Nanobody variants against a Lentzea anti-sigma factor antagonist

The target, an anti-sigma factor antagonist from Lentzea (possibly one domain of it): MNALFRSDETEPLTITTHTCQGFPVTAVHGEIDMCTEELFCVVLKRQLANKPSVLVVDLRGVTFLGSSGIHVLLAGHTDAQLIGTRFAVVANQRAVLMPLSVTGLDLVFDLHHDLHEALRVHAA

The starting nanobody: EVQLVESGGGLVQAGESLRLSCAASGSIDDDYFFGWYRQPPGKQREGVAAIDDDDDTLYAESVKGRFAISKANAKNTVYLQMNSLRPEDTAVYYCKVDDSSGNYWGQGTQVTVSS

The predicted pose of the binder on its target:
């Protein structure tokens, strides 16, 4: 159930997957850029392959979100819609929220500032 | 609790400039950013520009080089300088502030750019 994924870059991206209150959570730490986005994409695809009712993507550990990372998030959101999975994003820091704001994706994503809130909203 | 009031909208001709203001009342926590958004007629609201408490800025590609976001010295007011306006910039413009406690929106101000 729990897994750790790490890129081979100088500034590695670290991804852990676990289950919290019955929902799969993908927690991401580090920088999401052109060098690391492939790992993020692969992990999201694996999580979605299980066709969960909800997939929670916890970005609170992300220190940089580049345009490639935004593309991966949007692709994941689209893939989730196609299979009937609710796609919840957790972020509370400027490194994530400002890029989402400028692209308008903060208005598209089911976005929560706190993991507890994201889990509570979807537990119903 | 934070309240935001936008002002400075109006009717202008293509190529002209406008400056929007967003005044915040109330207490804004550290680790904040302001964003400008717009909603063109018949379209969804889209992001325009953002500035954080360290004065780092980001812009939507469609406005880069024409629009500039800035803050007043008092930190409670943010501006959007809009230059070389085009009819495509016609929209209701909204201000948002995001801080550790949540996010807050203004009521919007209409900008209409005629050819």
């Amino acid at each position: 159930m729990n897994a750790l994924f790490r890129s081979d870059e100088t500034e590695p991206l670290t991804i852990t997957t676990h289950t919290c209150q019955g929902f799969p959570v993908t927690a991401v730490h580090g920088e999401i850029d052109m060098c690391t986005e492939e790992l993020f994409c692969v992990v999201l695809k694996r999580q979605l392959a299980n066709k969960p009712s909800v997939l929670v993507v916890d970005l609170r550990g992300v220190t940089f979100l580049g345009s490639s990372g935004i593309h991966v998030l949007l692709a994941g959101h689209t893939d989730a819609q196609l299979i009937g999975t609710r796609f919840a994003v957790v972020a509370n820091q400027r490194a994530v929220l400002m890029p989402l704001s400028v692209t308008g994706l903060d208005l598209v994503f089911d976005l929560h500032h706190d993991l507890h809130e994201a889990l509570r909203v979807h537990a119903a | 609790e934070v309240q935001l009031v936008e002002s400075g909208g109006g009717l202008v001709q293509a190529g002209e400039s406008l400056r929007l203001s967003c005044a915040a009342s109330g207490s804004i926590d550290d680790d904040y950013f302001f964003g400008w958004y717009r909603q063109p007629p018949g379209k969804q609201r889209e992001g325009v520009a953002a500035i954080d408490d360290d004065d780092d800025t980001l812009y939507a590609e469609s406005v880069k080089g024409r629009f500039a976001i800035s803050k007043a010295n008092a930190k409670n007011t943010v501006y959007l300088q809009m230059n070389s306006l085009r009819p495509e910039d016609t929209a209701v413009y909204y201000c948002k502030v995001d801080d550790s406690s949540g996010n807050y929106w203004g009521q919007g101000t209409q900008v209409t750019v005629s050819s």

The site is a largely helical face of the target, where hydrophobic L97, M98, P99, V102 and L107 lie among polar S101 and charged R94 and D106, with the loop residues N92 and H113 nearby. In the starting model, the binder's F33, A50 and L58 cover the patch around target M98, and aspartates from CDR1 and CDR2 pair with target R94. Binder K96 pairs with target D106, while framework Y37 hydrogen-bonds to target S101 and D106 and joins binder R45 and W105 against target L107.

Numbering runs sequentially along each chain and follows no antibody scheme. All structures and all gains or losses in binding are computed predictions that have not been checked by experiment. Each variant is made from, and compared with, the best design so far, called the parent sequence.

The first variant combines Y32W and F33L in CDR1 with G102M in CDR3, and is a far poorer predicted binder. In the parent, F33 rests against target L97, M98 and S101, whereas Y32 and G102 only graze target R94 and H113, respectively. The variant cannot be placed reliably on the target. Leucine may cover the patch less fully than a flat aromatic ring, though any of the replacements could be responsible.

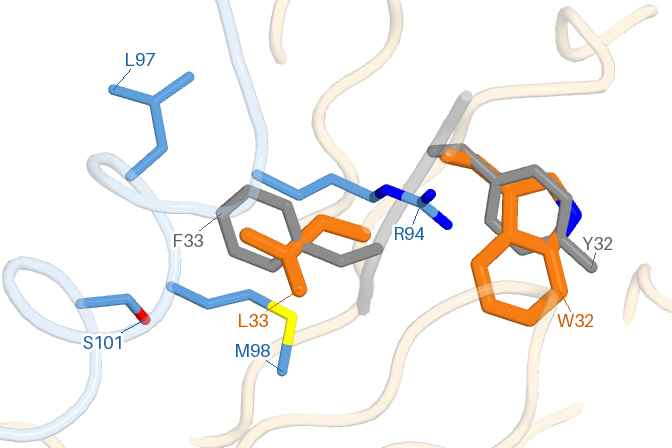
F33L and Y32W, laid onto the parent's pose near target R94, L97, M98 and S101, with old side chains gray, new ones orange and target residues blue. The close-ups each come from a single predicted structure, whose polar contacts are dashed; the text follows the consensus of the predictions, so the two can differ.

With Y32W, F33V and I51V, the modelled interface deteriorates severely, and no dependable pose remains. I51 in CDR2 has only a marginal contact with target M98 to lose. The likelier cost is at binder position 33, where a short, branched valine would struggle to span target L97, M98 and S101.

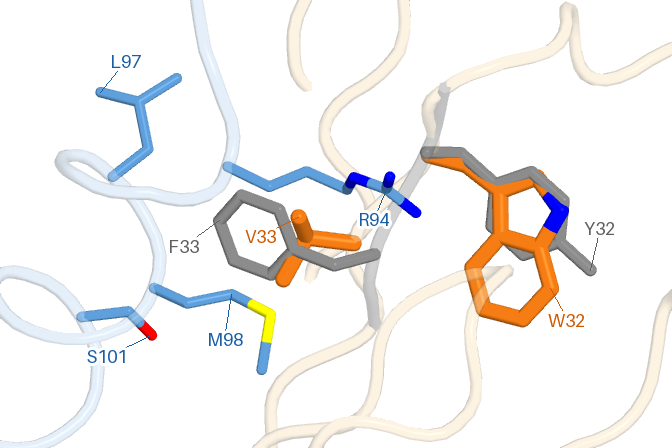
F33V and Y32W, superimposed on the parent's pose beside target R94, L97, M98 and S101.

Pairing Y32H with F33I is expected to hurt greatly, and again leaves the binding mode uncertain. Isoleucine is as hydrophobic as phenylalanine, which suggests that the shape of the ring matters against target L97 and M98. However, binder Y32 changes alongside F33 in all these variants, so their effects cannot be separated.

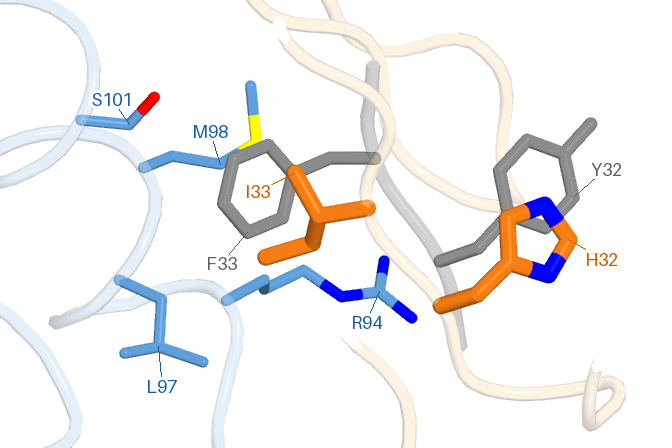
F33I and Y32H with target R94, L97, M98 and S101.

The CDR1 replacements D31P and G35I give a much poorer predicted binder. In the parent, D31 forms a salt bridge with target R94, and G35 has no lasting contact. There is no trustworthy pose to inspect, but proline could restrict the loop, and isoleucine could crowd a space that glycine leaves open.

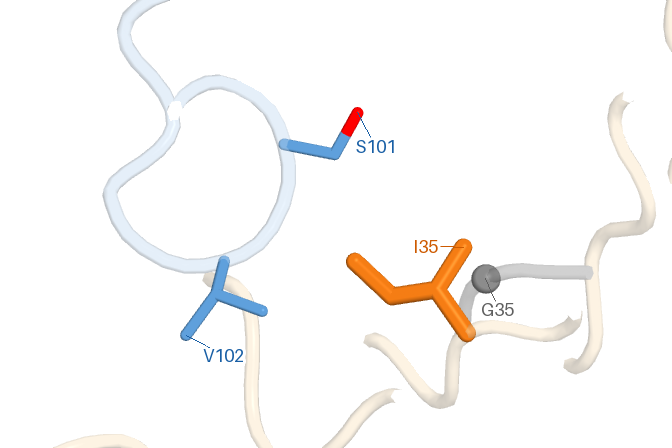
G35I with target S101 and V102.

D31H in CDR1 together with S101N in CDR3 is expected to help. The salt bridge from binder position 31 to target R94 gives way to a glancing contact, and binder position 101 makes no steady contact as either serine or asparagine. These contacts do not explain the gain, though they suggest that this salt bridge is dispensable. Both replacements enter the parent sequence.

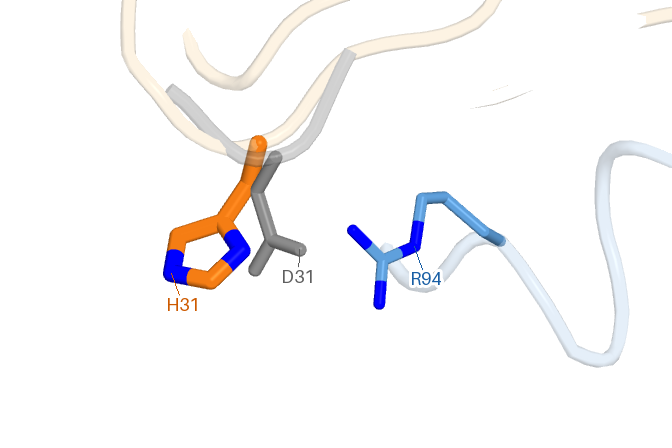
D31H beside target R94.

A variant carrying Y32N, L58V and G102I is a far poorer predicted binder, with no well-defined placement. Binder Y32 and G102 are peripheral in the parent, but L58 in CDR2 lies against target M98, P99 and V102. Valine is one carbon shorter and may fail to reach across that hydrophobic surface, although the other replacements could contribute.

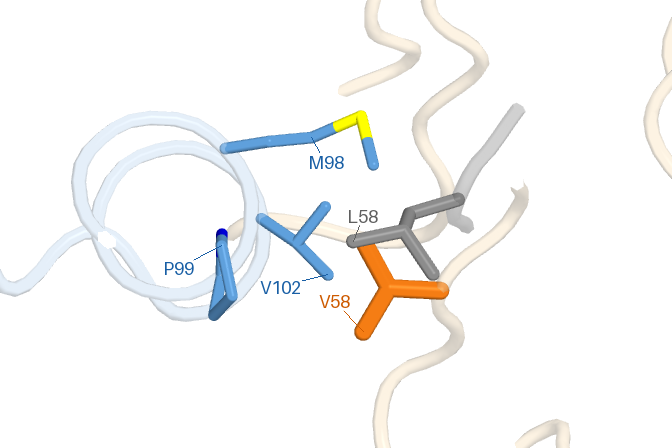
L58V with target M98, P99 and V102.

When CDR2 takes D52Y and D54A, the modelled interface deteriorates sharply. Both aspartates form salt bridges with target R94 in the parent, and D52 also fits against R94 and M98. The variant has no reliable pose, plausibly because neither tyrosine nor alanine offers a negative charge to the arginine.

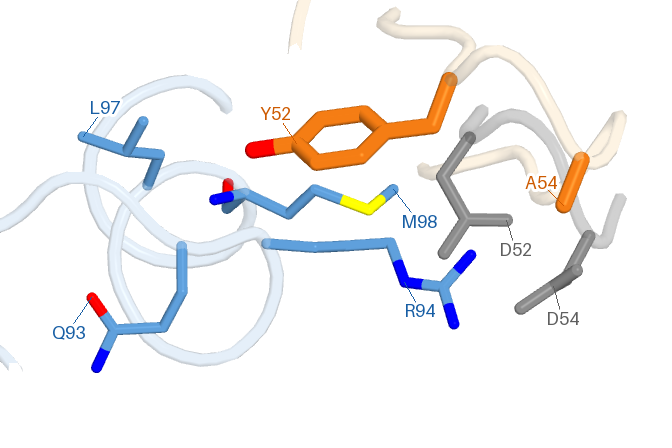
D52Y and D54A with target Q93, R94, L97 and M98.

The combination of D56N in CDR2 with K96L and D99K in CDR3 is expected to hurt badly. In the parent, D56 only brushes target M98 and D99 only brushes target H113, while K96 forms a salt bridge with target D106. The new contacts cannot be assigned with confidence, but leucine would deprive that carboxylate of its positive partner, a plausible source of the loss.

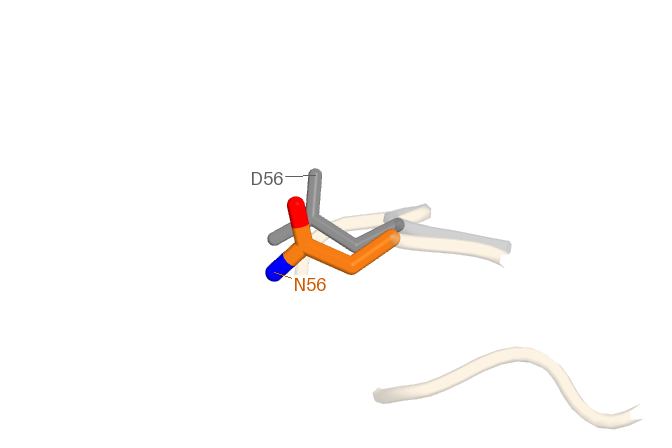
D56N, laid onto the parent's pose, with no target residue near enough to draw.

A50F, D52W and D53G, all in CDR2, make a much poorer predicted binder that lacks a convincing pose. The parent's small A50 sits against target M98, D52 contacts both M98 and R94, and D52 and D53 each pair with the charge of R94. Bulky rings may not fit so close to the helix, and removing the carboxylates probably adds to the cost.

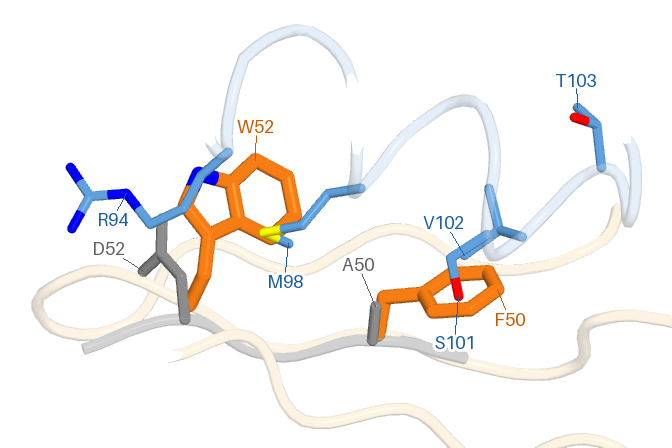
D52W and A50F, superimposed on the parent's pose near target R94, M98, S101, V102 and T103.

With Y59S in CDR2 and D99G in CDR3, the modelled interface deteriorates. Binder position 59 skims target V102 and position 99 skims target H113, both before and after, so the contacts offer no explanation. An indirect effect on loop support or flexibility is possible.

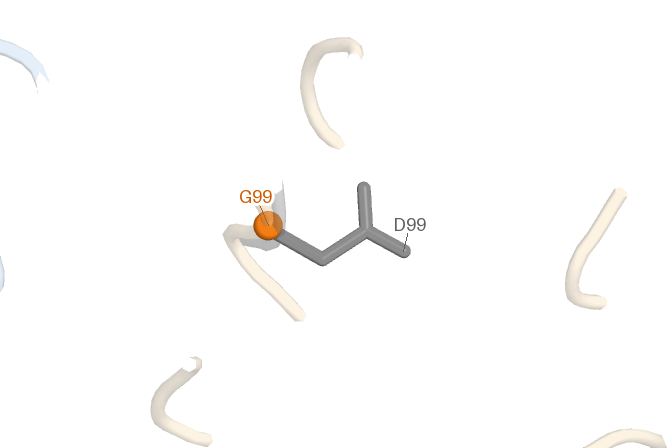
D99G, with no target residue close enough to show.

Combining H31L with D54G is expected to hurt considerably. Binder H31 hardly reaches target R94, whereas D54 forms a salt bridge with it. The variant cannot be positioned with confidence, as is also true of the one containing D54A. This points to a need for the charge at position 54, although neither variant changes it alone.

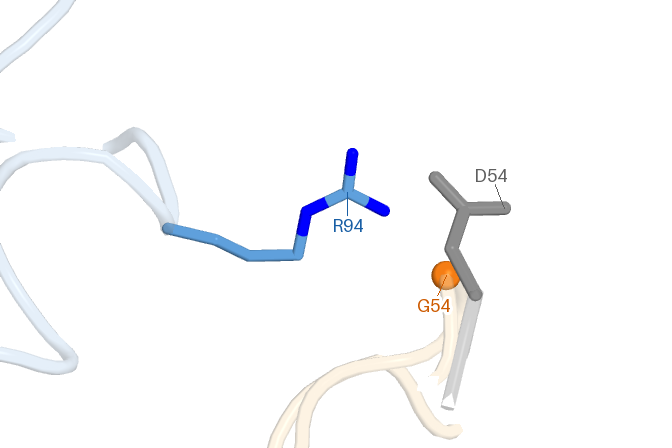
D54G, laid onto the parent's pose beside target R94.

The variant with H31D and F34Y in CDR1 and S100G in CDR3 is a better predicted binder. The restored D31 does not recover its salt bridge, and position 34 has no steady contact before or after. G100 now lightly touches target N92 and H113, and the unchanged binder D98 gains a hydrogen bond and close packing with H113. Glycine may let CDR3 settle nearer the target, but its contribution is not isolated. All three replacements are carried into the parent sequence.

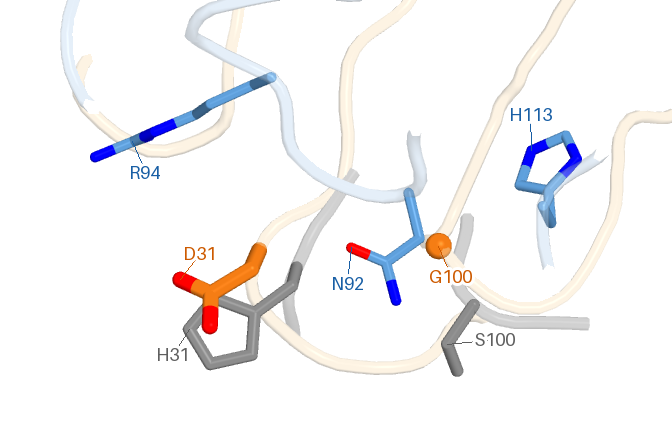
H31D and S100G with target N92, R94 and H113.

G100S and N101S return CDR3 to its starting sequence, and the modelled interface deteriorates. The light contacts of G100 with target N92 and H113, and of N101 with H113, disappear. Binder D98 also loses its hydrogen bond and packing with H113. Since binder D31 and Y34 are still present, the D98 contact appears to depend on position 100, position 101 or both, which shows how neighbours can position a residue that is itself unchanged.

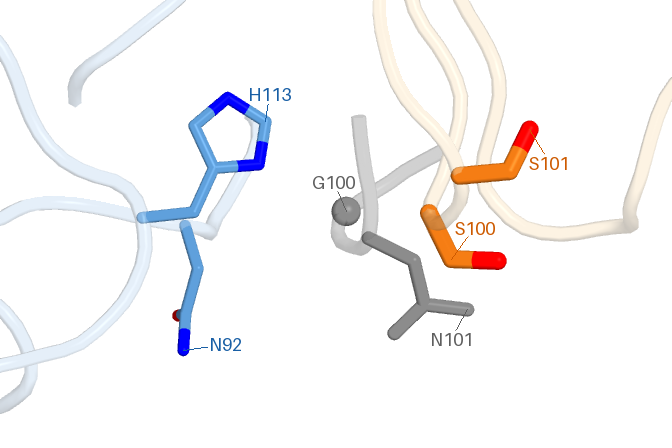
G100S and N101S with target N92 and H113.

Introducing N101T and G102R in CDR3 is expected to help. Both positions remain in only faint contact with target H113, and the arginine gains no salt bridge, so the contacts leave the improvement unexplained. A branched threonine and the removal of a glycine might steady the loop. The parent sequence takes on both replacements.

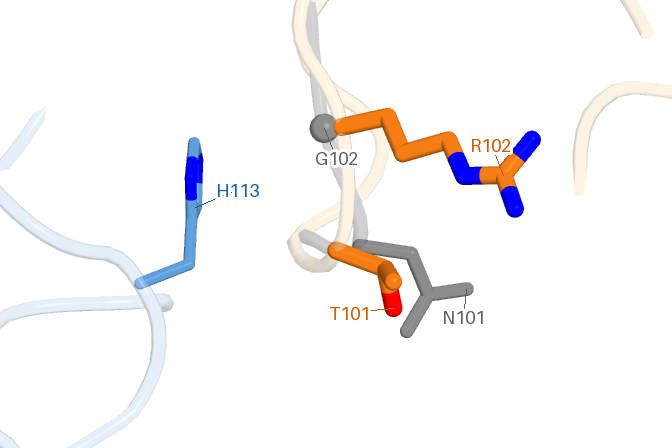
G102R and N101T beside target H113.

D56N in CDR2 with D98Q in CDR3 yields a far poorer predicted binder. Position 56 stays at the fringe of target M98. Q98 gives up the aspartate's hydrogen bond and packing with target H113 and lies against target L97 instead, while binder T101 now presses on H113. The longer, neutral glutamine seems a poor substitute for a short carboxylate next to this histidine, though D56N may share the blame.

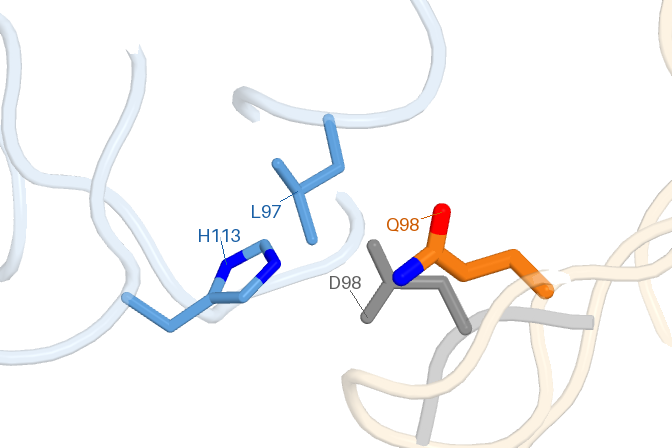
D98Q with target L97 and H113.

With L58T in CDR2 and G100Y in CDR3, the modelled interface deteriorates greatly. T58 keeps the contact with target V102 but loses M98 and P99, while Y100 spreads over target N92, Q93, R94 and L97. New contacts therefore do not guarantee a better prediction. A smaller, polar threonine may leave hydrophobic surface uncovered, consistent with the variant containing L58V, and tyrosine may also disturb a loop shape that glycine allows.

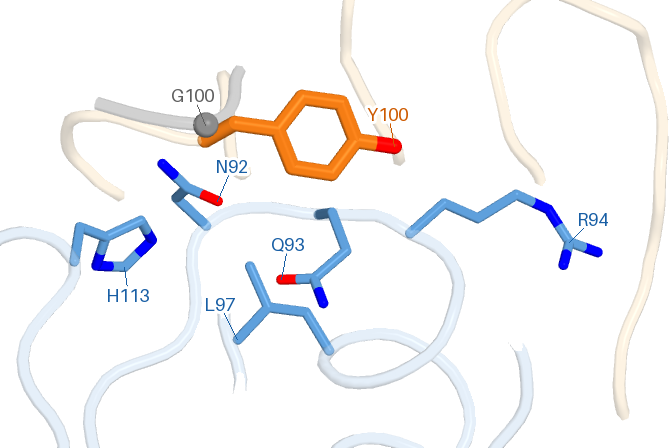
G100Y with target N92, Q93, R94, L97 and H113.

The CDR3 pair D98Q and G100S is expected to hurt severely. Q98 again trades the hydrogen bond and packing with target H113 for contact with target L97, and S100 settles against target N92. Both variants containing D98Q show this shift and a large predicted loss, which supports a role for the aspartate, although each carries another replacement.

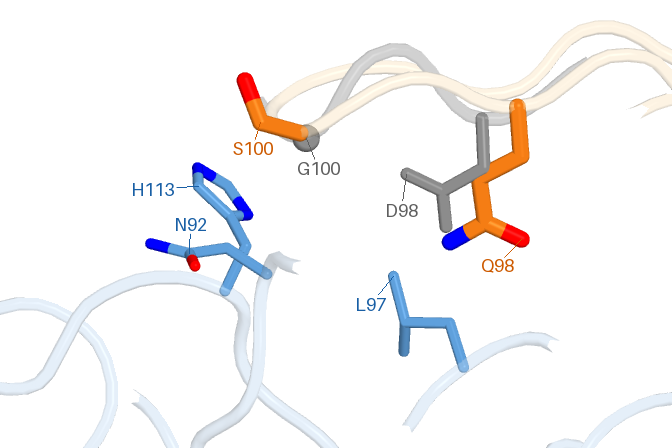
D98Q and G100S with target N92, L97 and H113.

The best design overall is the parent sequence established by N101T and G102R. It differs from the start by F34Y, S100G, S101T and G102R, and is a far better predicted binder, with a confidently modelled interface.

Its sequence: EVQLVESGGGLVQAGESLRLSCAASGSIDDDYFYGWYRQPPGKQREGVAAIDDDDDTLYAESVKGRFAISKANAKNTVYLQMNSLRPEDTAVYYCKVDDGTRNYWGQGTQVTVSS

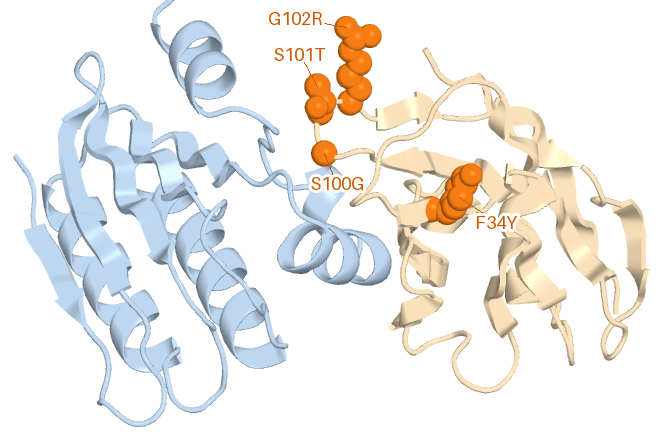
The whole final complex, with the target pale blue, the binder pale orange and the side chains that differ from the start as orange spheres.

For this target, the predictions favor hydrophobic cover for the helix, with matching charges around it. On the binder, that means an aromatic F33 over target L97, M98 and S101, a small A50 against M98, and a leucine at 58 reaching M98, P99 and V102. Acidic binder residues at 52, 53 and 54 meet target R94, and a basic K96 meets target D106. Framework Y37 hydrogen-bonds to target S101 and D106 and, with R45 and W105, covers target L107, although no variant tests these framework positions.

In CDR3, the predictions favor a short, acidic D98 directed at target H113, accompanied by G100, T101 and R102. They disfavor variants that put aliphatic residues at 33, shorten 58, add bulk at 35, 50 or 52, remove the CDR2 charges facing target R94 or the lysine facing target D106, or put glutamine at 98. Because every variant combines replacements, each of these single-position preferences is an inference.